# Exploring an antibody interface with a NIL domain-containing protein

The target was a NIL domain-containing protein: MTKKRVHLTFTGKLTEEPILWQLSQTFDLVFNIRQADFTEGIGWIMAELEGEPQSLENGIEWLEARGVHVAPIEQDIVS

The starting antibody Fv, numbered sequentially along each chain, was: VH: EVQLVESGGGLVQPGGSLRLSCAASGFTFSSNYMNWVRQAPGKGLEWVGQIFLKVTGYTTHYAESVKGRFTISRDDSKNSLYLQMNSLKTEDTAVYYCARTEGGYRSDFYWGQGTTVTVSS VL: DIVMTQTPLSLSVTPGQPASISCKSSQSLQVGPDLIYLNWVLQKPGQSPQRLIYEGSKRASGVPDRFSGSGSGTDFTLKISRVEAEDVGVYYCMQNLDLYTFGQGTKLEIK

The two are predicted to dock like this:
Amino acid sequence: MTKKRVHLTFTGKLTEEPILWQLSQTFDLVFNIRQADFTEGIGWIMAELEGEPQSLENGIEWLEARGVHVAPIEQDIVS
Amino acid sequence: EVQLVESGGGLVQPGGSLRLSCAASGFTFSSNYMNWVRQAPGKGLEWVGQIFLKVTGYTTHYAESVKGRFTISRDDSKNSLYLQMNSLKTEDTAVYYCARTEGGYRSDFYWGQGTTVTVSS
Amino acid sequence: DIVMTQTPLSLSVTPGQPASISCKSSQSLQVGPDLIYLNWVLQKPGQSPQRLIYEGSKRASGVPDRFSGSGSGTDFTLKISRVEAEDVGVYYCMQNLDLYTFGQGTKLEIK
Repeated sequence: MTKKRVHLTFTGKLTEEPILWQLSQTFDLVFNIRQADFTEGIGWIMAELEGEPQSLENGIEWLEARGVHVAPIEQDIVS
Repeated sequence: EVQLVESGGGLVQPGGSLRLSCAASGFTFSSNYMNWVRQAPGKGLEWVGQIFLKVTGYTTHYAESVKGRFTISRDDSKNSLYLQMNSLKTEDTAVYYCARTEGGYRSDFYWGQGTTVTVSS
Repeated sequence: DIVMTQTPLSLSVTPGQPASISCKSSQSLQVGPDLIYLNWVLQKPGQSPQRLIYEGSKRASGVPDRFSGSGSGTDFTLKISRVEAEDVGVYYCMQNLDLYTFGQGTKLEIK
């Protein structure tokens, strides 16, 4: 199980589609929304995604393939 | 080594058609979004269009200047990107670049060398 | 479509002097607290374009620190603190929020 924090940006018609629901139906991923704001034609979500590394990679690729911008958030790593 | 090599450019009359190809190597082609970008002589860069991945059914998007006349396709088994150009106009004269992106917020364009299309009588 | 407008379209600069290029977008390229969808690209004579700046202000790998980007919302600036001969070429701003749009380009020449 791996956890990644990401910013998702939705533009145009993507702001009206149930993208996160579709993601959850397609991949075995858990997500926790930390912040979100949707205005006319633009939306963004800061979320934490958790799952097996391959499921995370596939889910992010699926989001990007649908036109969602995925920006990873770098976290401090305690070595 | 990542390589994108465009071909198929040439001289064509207005109203004609031309098909450009881009051969890709050195990366996983099927996981990368592919683009066409053009540059008219003495002018700036203009994005032409993009083709997405198999999971979307290879969804395409186009600049308004080419909608209805140009069609982007790809063959992942041949690591190849195509641009079919129909109803060509003199303003379509340009160097055409194949370019890949990995998607995502920070992804960069990796550019090919370009192929020249000249549309004139 | 998001329209990108650059000024000036041409610059002639004495070596060692600063240069500044402005880019304006028809809508905000800043989304949320951290996301800026603005890039600067340089096309040197006879070469393919290369990225200089991403996220409005971050230098791409290998780009000298005399190049800096700033701005937010709809207004962005590229600065070169001391222009060198190898900086000759055409500079484009480019948005990657909604597909891709380039500015008209700014040709930098050495005086």

Every structure and every effect on binding described here came from computation, and none was measured in an experiment.

## The VH loops at the target's helix

Let's begin with a step that combined VH Y33F, VH F52R and VL D34I. Predicted affinity stayed about the same. VH Y33 had rested against target A65 and hydrogen-bonded to the backbone of E64, both in a helix. Phenylalanine lost that bond, kept A65 and reached target G67. VH residue 52 only grazed the target before and after, while VL I34 gained contacts with target H7 and I73. The starting design stayed in place.

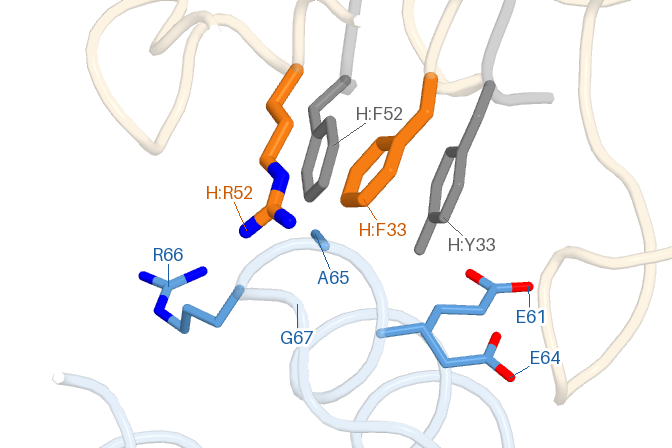
Here are VH Y33F and F52R beside target E64, A65, R66 and G67, with old side chains in gray, new ones in orange and target residues in blue. Each close-up shows one of several predicted models, with close polar atoms joined by dashes; a bond that most other predictions lack is treated as absent in the text.

Now take VH Y33F on its own. Predicted affinity increased greatly. The ring still lay against target A65, the hydrogen bond was gone, and across the interface VL D98 came into contact with target T11. Perhaps the hydroxyl's bond had not repaid the cost of taking it out of water, so a plain ring better suited the alanine's methyl group. This became the best design so far, which suggested that the other two mutations had offset its benefit in the first step.

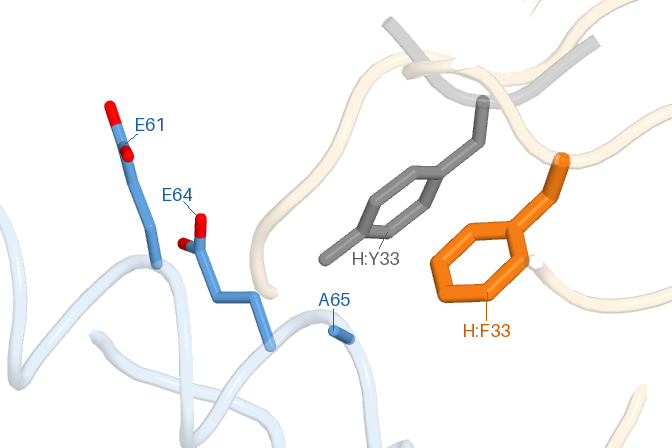
This view shows VH Y33F with target E61, E64 and A65.

## The strand face and the neighboring helix

The next step, VL N96S in CDR-L3, was expected to reduce affinity sharply. Both asparagine and serine only brushed target H69, though the contact between VL D98 and target T11 disappeared. Such small changes hardly explained the loss, and the asparagine may have helped shape the loop. It was retained.

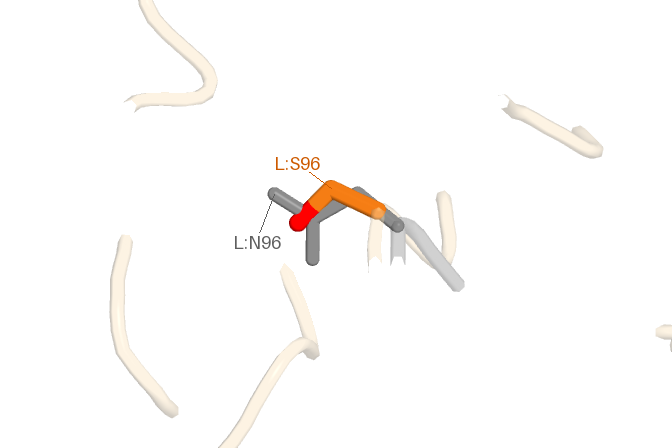
VL N96S appears alone, with no target residue near enough to draw.

Then came three mutations in CDR-L1: VL V31I, P33E and Y37F. Together they were expected to hurt badly, and they were dropped. Beforehand, VL V31 had touched target I42 and W44, VL P33 had lain against target W44 and M46, and VL Y37 had met target T9 and H69, hydrogen-bonding to T9. The variant could not be placed reliably on the target. A charged glutamate facing those hydrophobic strand residues was one plausible cause, but this step could not separate the three.

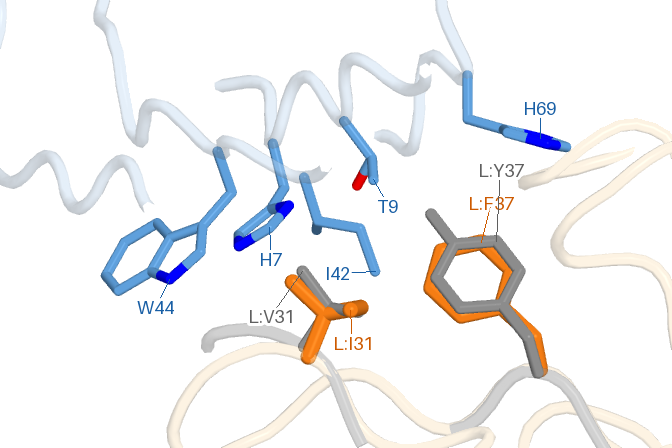
VL V31I and Y37F are shown among target H7, T9, I42, W44 and H69.

What about VH F33I, G103A and G104T? Predicted affinity decreased steeply, and this set was dropped too. VH F33 had contacted target A65, while the two CDR-H3 glycines had skimmed target E64. Again there was no dependable model of the complex. Losing the flat ring could have mattered, as could adding side chains where the loop needed room or flexibility.

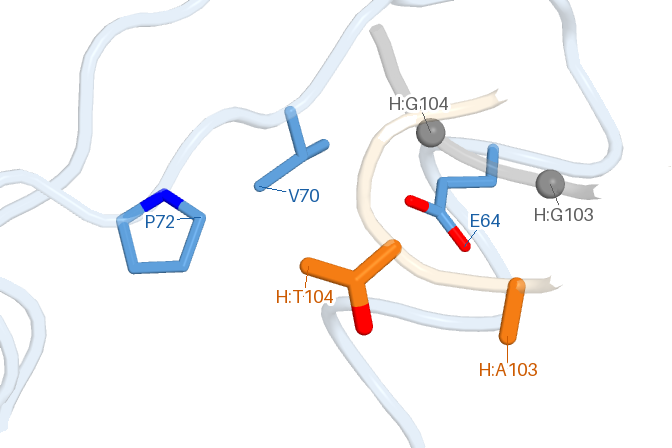
Here VH G103A and G104T appear with target E64, V70 and P72.

Next, VH F52R was tried alone, and it was expected to reduce affinity greatly. The phenylalanine had rested on target G67, whereas arginine only grazed G67 and R66. VL D98 also lost its contact with target T11. A positive charge so near the target's own arginine may have been unfavorable, which would also help explain the first step. The mutation was not kept.

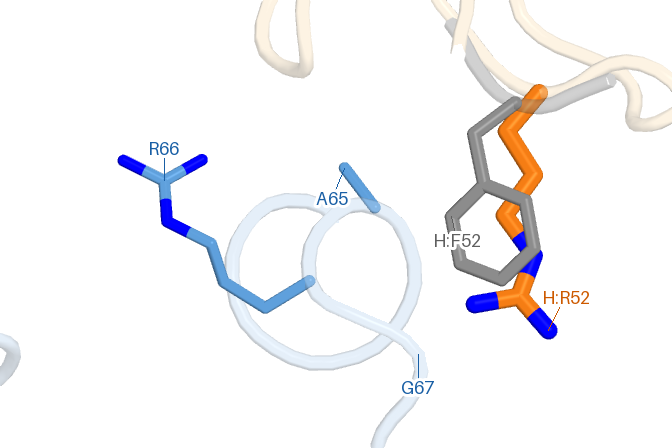
This close-up shows VH F52R near target A65, R66 and G67.

Back in CDR-L3, VL L97Q brought a large decrease in predicted affinity. Leucine had sat against target T11 and I42 while its backbone hydrogen-bonded to target H69. Glutamine kept only the I42 contact. The hydrophobic side chain may have seated the loop so that its backbone could form that bond, and leucine stayed.

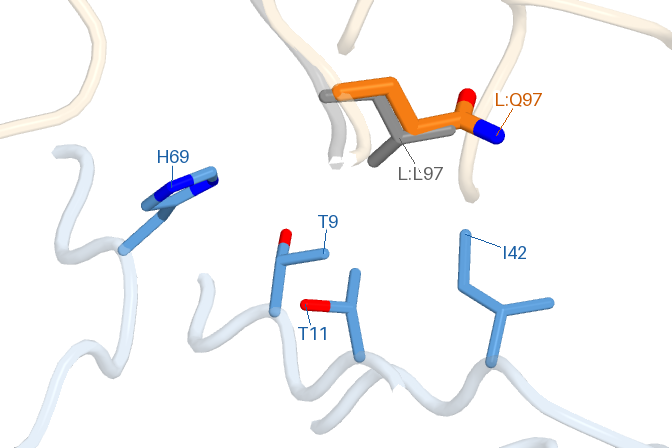
VL L97Q is drawn with target T9, T11, I42 and H69.

## The rim of the interface

With VL Q30L in CDR-L1, predicted affinity increased. Notice that neither glutamine nor leucine made a steady contact with the target. The contact that appeared was on the other chain, between VH F52 and target R66. An indirect effect on loop shape was possible, but the contacts did not establish a cause. VL Q30L joined VH Y33F in the best design so far.

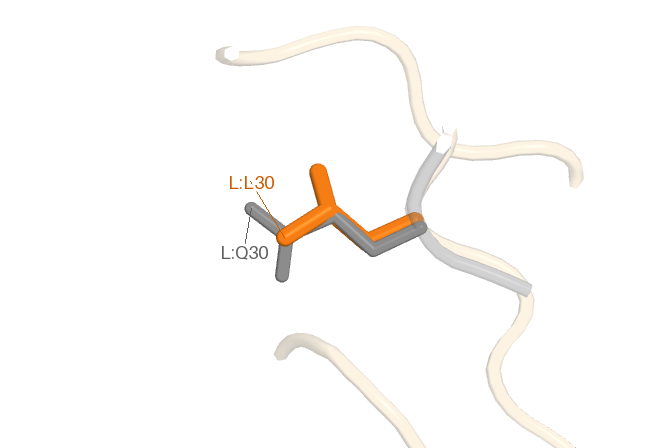
This is VL Q30L, with no target residue close enough to show.

VL D98L left predicted affinity essentially unchanged. Aspartate had only brushed target T11 in this design, whereas leucine settled against T11 and I42, and VL Y37 gained a hydrogen bond to target H69. Meanwhile VL L97 lost target T11, and VH F52 lost target R66 and G67. The gains and losses apparently balanced, and the mutation was set aside.

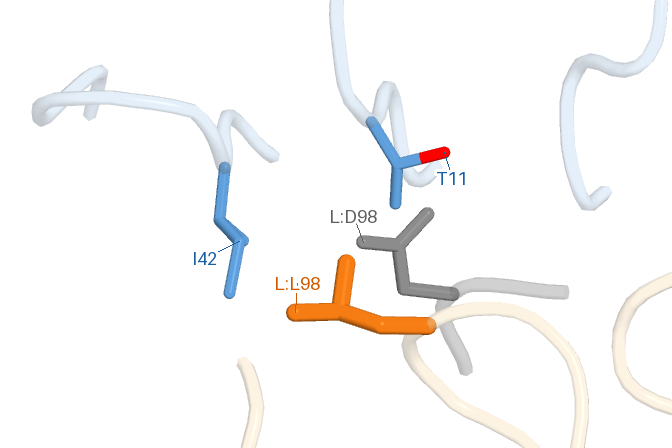
Here VL D98L sits beside target T11 and I42.

The following step, VH G103H, was expected neither to help nor to hurt. Histidine made a fuller contact with target E64 than glycine had. So there seemed to be room for a side chain here, although filling it with histidine offered no clear benefit. The best design so far stood.

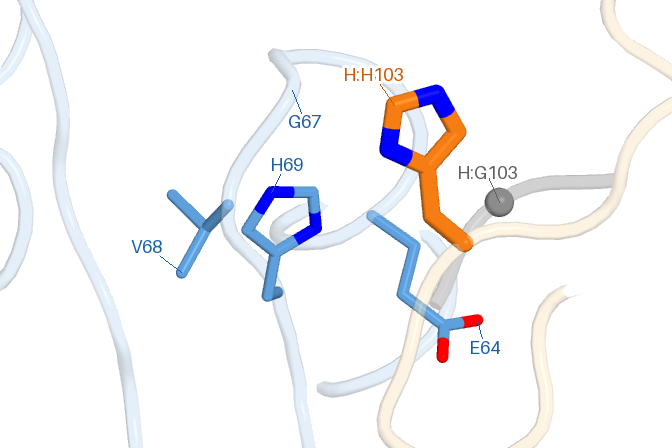
VH G103H is shown with target E64, G67, V68 and H69.

Now consider VH F52Q, G103P and S107A together. They were expected to enhance affinity, and all three were carried forward. Proline lay against target E64 and A65, where glycine had only skimmed E64. Glutamine gave up the phenylalanine's contacts with target R66 and G67, apart from a light touch on R66, and VH residue 107 had no steady contact in either form. Nearby, VH Y105 gained target H69 and lost P72. Proline may have stiffened CDR-H3 while fitting it to the helix, but none of these mutations was tested alone, so the credit belonged to the set.

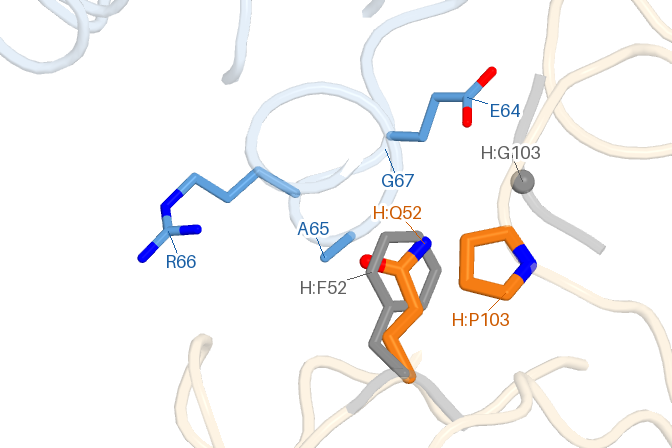
VH F52Q and G103P appear alongside target E64, A65, R66 and G67.

## The loops around target H69

VL N96G came next, and predicted affinity decreased. In the best design so far, the backbones of VL N96 and L97 both hydrogen-bonded to target H69. With glycine, neither did. VH F33 and V55 gained contacts with target G67 and A65, respectively, and the VH G104 backbone bonded to target E64, but these apparently did not compensate. As with serine earlier, a smaller residue may have left CDR-L3 less well supported. Asparagine stayed.

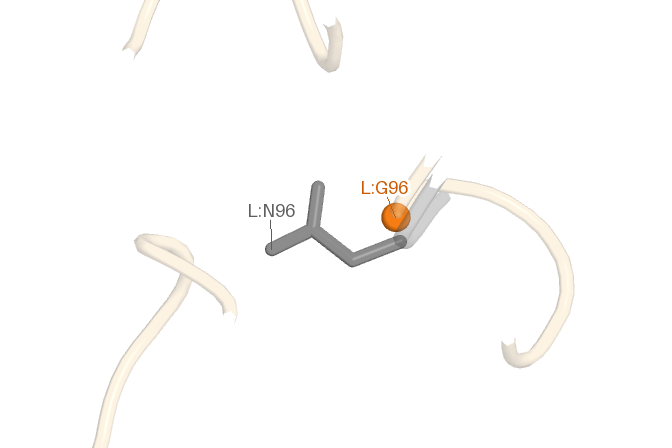
VL N96G is pictured with no target residue within drawing range.

One position along, VL L97N was expected to hurt severely. Leucine had provided a contact with target I42 as well as its backbone bond to H69, and the variant yielded no trustworthy bound arrangement to compare. Taken with the glutamine result, this suggested that a polar amide was a poor substitute beside the target's isoleucine. It was discarded.

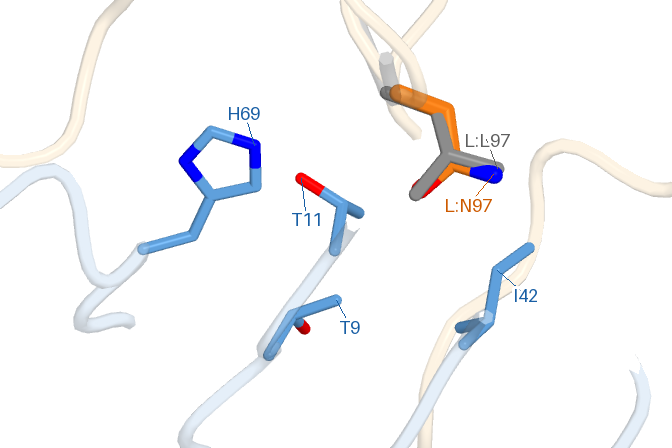
VL L97N, laid onto the earlier design's pose, is shown with target T9, T11, I42 and H69.

VL D98L then returned on the updated design, and predicted affinity hardly moved. Leucine again made closer contact with target T11, VL Y37 gained a hydrogen bond to target H69, and VH V55 reached target A65. However, the VL L97 backbone lost its bond to H69. It looked like another even trade, and aspartate remained.

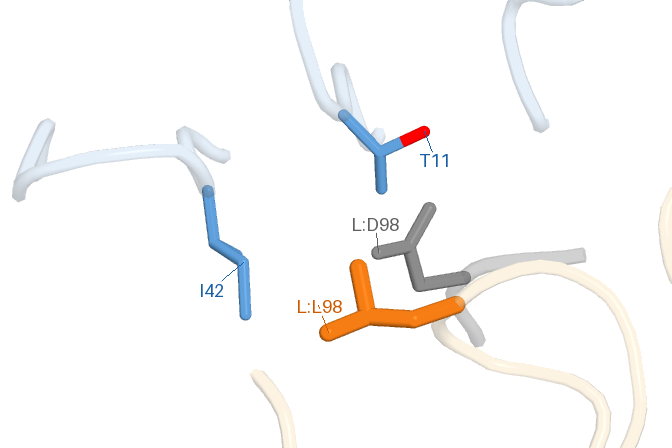
This view places VL D98L next to target T11 and I42.

Another step combined VH L53R, G104T and Y105F. Predicted affinity decreased greatly, so none was kept. Yet the local contacts were much as before: VH residue 53 met target A65, VH residue 104 grazed target E64, and the VH 105 ring covered target H69, V70 and A71. Elsewhere, VH F33 gained target G67, and VL L97 lost its backbone bond to target H69. That bond had also vanished in the previous step without a net penalty, so the contacts left this result largely unexplained. VH G104T had now appeared in two unfavorable combinations, which made it a suspect, though an unproven one.

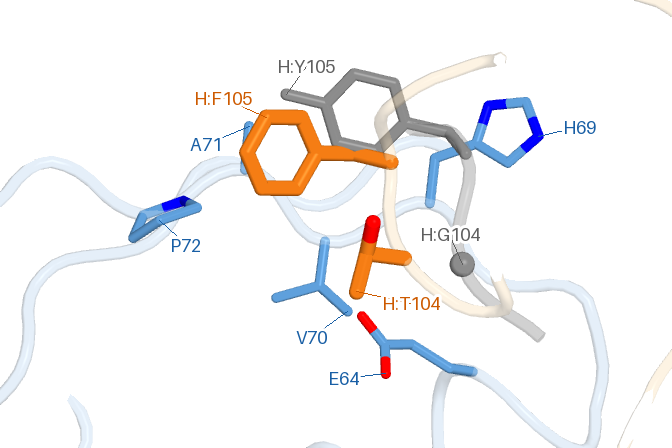
VH G104T and Y105F are drawn with target E64, H69, V70, A71 and P72.

And VL Y37F by itself? Predicted affinity was about the same, and tyrosine was retained. Phenylalanine lost the hydrogen bond to target T9 but still lay against T9 and H69, so the hydroxyl seemed to add little. That pointed toward VL V31I, P33E or the combination as the trouble in the earlier CDR-L1 step, although the surrounding design had changed since then.

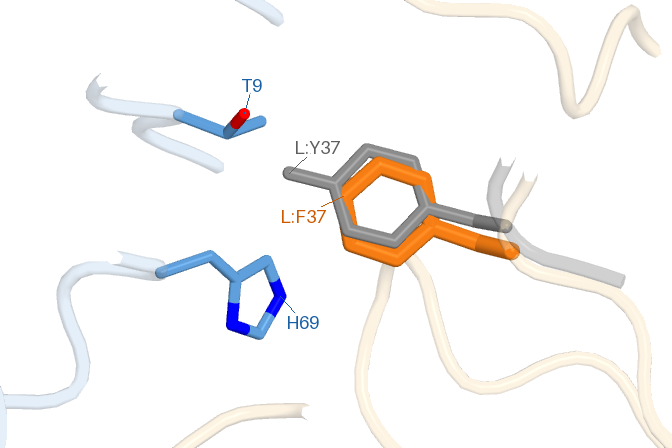
Here is VL Y37F with target T9 and H69.

VL L97G was expected to reduce affinity, and it was not adopted. Without a side chain, this position lost its close contact with target I42 and its backbone bond to H69, and only skimmed the surface. VL V31 picked up target I42 and a backbone hydrogen bond to target H7, while VH F33 reached target G67. Those adjustments may explain why glycine cost less than either amide had.

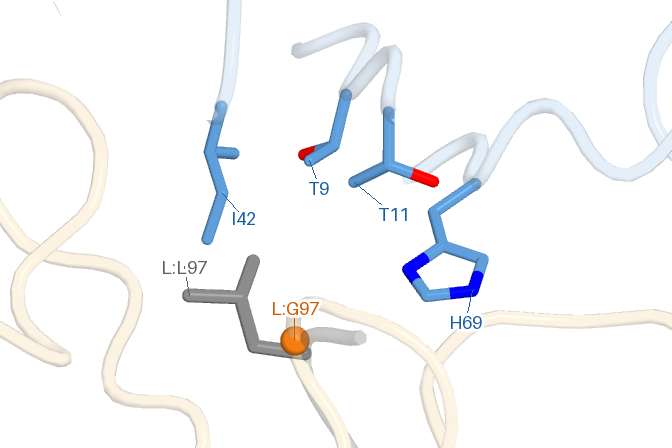
VL L97G is shown near target T9, T11, I42 and H69.

## The interface as a whole

The best design overall carried VH Y33F, F52Q, G103P and S107A, together with VL Q30L. Its predicted affinity was far higher than that of the starting design, and its interface was modelled with confidence.

Its sequence was: VH: EVQLVESGGGLVQPGGSLRLSCAASGFTFSSNFMNWVRQAPGKGLEWVGQIQLKVTGYTTHYAESVKGRFTISRDDSKNSLYLQMNSLKTEDTAVYYCARTEPGYRADFYWGQGTTVTVSS VL: DIVMTQTPLSLSVTPGQPASISCKSSQSLLVGPDLIYLNWVLQKPGQSPQRLIYEGSKRASGVPDRFSGSGSGTDFTLKISRVEAEDVGVYYCMQNLDLYTFGQGTKLEIK

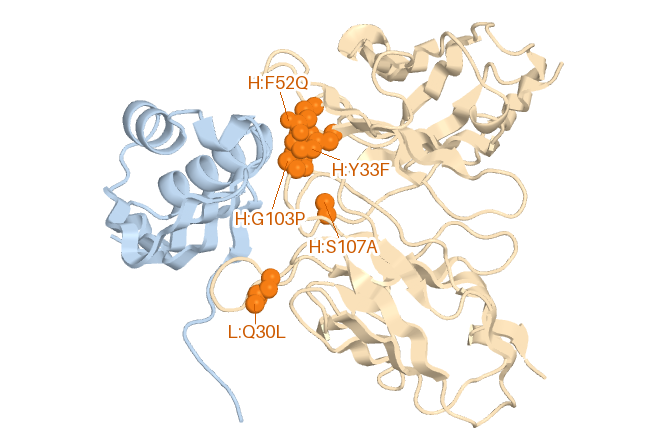
The whole final complex has the target in pale blue, the binder in pale orange and the side chains that differ from the start as orange spheres.

So what did this target want from a binder? At its helix, the predictions favored nonpolar surfaces around A65, supplied by VH F33, L53 and P103, with VH T56 against target R66. The clearest preference was for phenylalanine over tyrosine at VH 33, while proline at VH 103 was supported only as part of a set.

On the strands, the favored design placed VL V31 and P33 against target W44, and VL L35 against target H7 and A71. Aromatic rings at VH 105 and VL 37 met target H69, and either tyrosine or phenylalanine served at VL 37. The predictions especially favored asparagine at VL 96 and leucine at VL 97, with their backbones bonded to target H69 and the leucine against target I42. Away from direct contact, they preferred leucine to glutamine at VL 30.

The predictions argued against arginine at VH 52, serine or glycine at VL 96, and an amide or glycine at VL 97. More tentatively, they favored leaving VH G104 small and keeping charge away from target W44 and M46. Extra contact at the rim, as with leucine at VL 98, brought no predicted gain when it came at the expense of contacts already in place.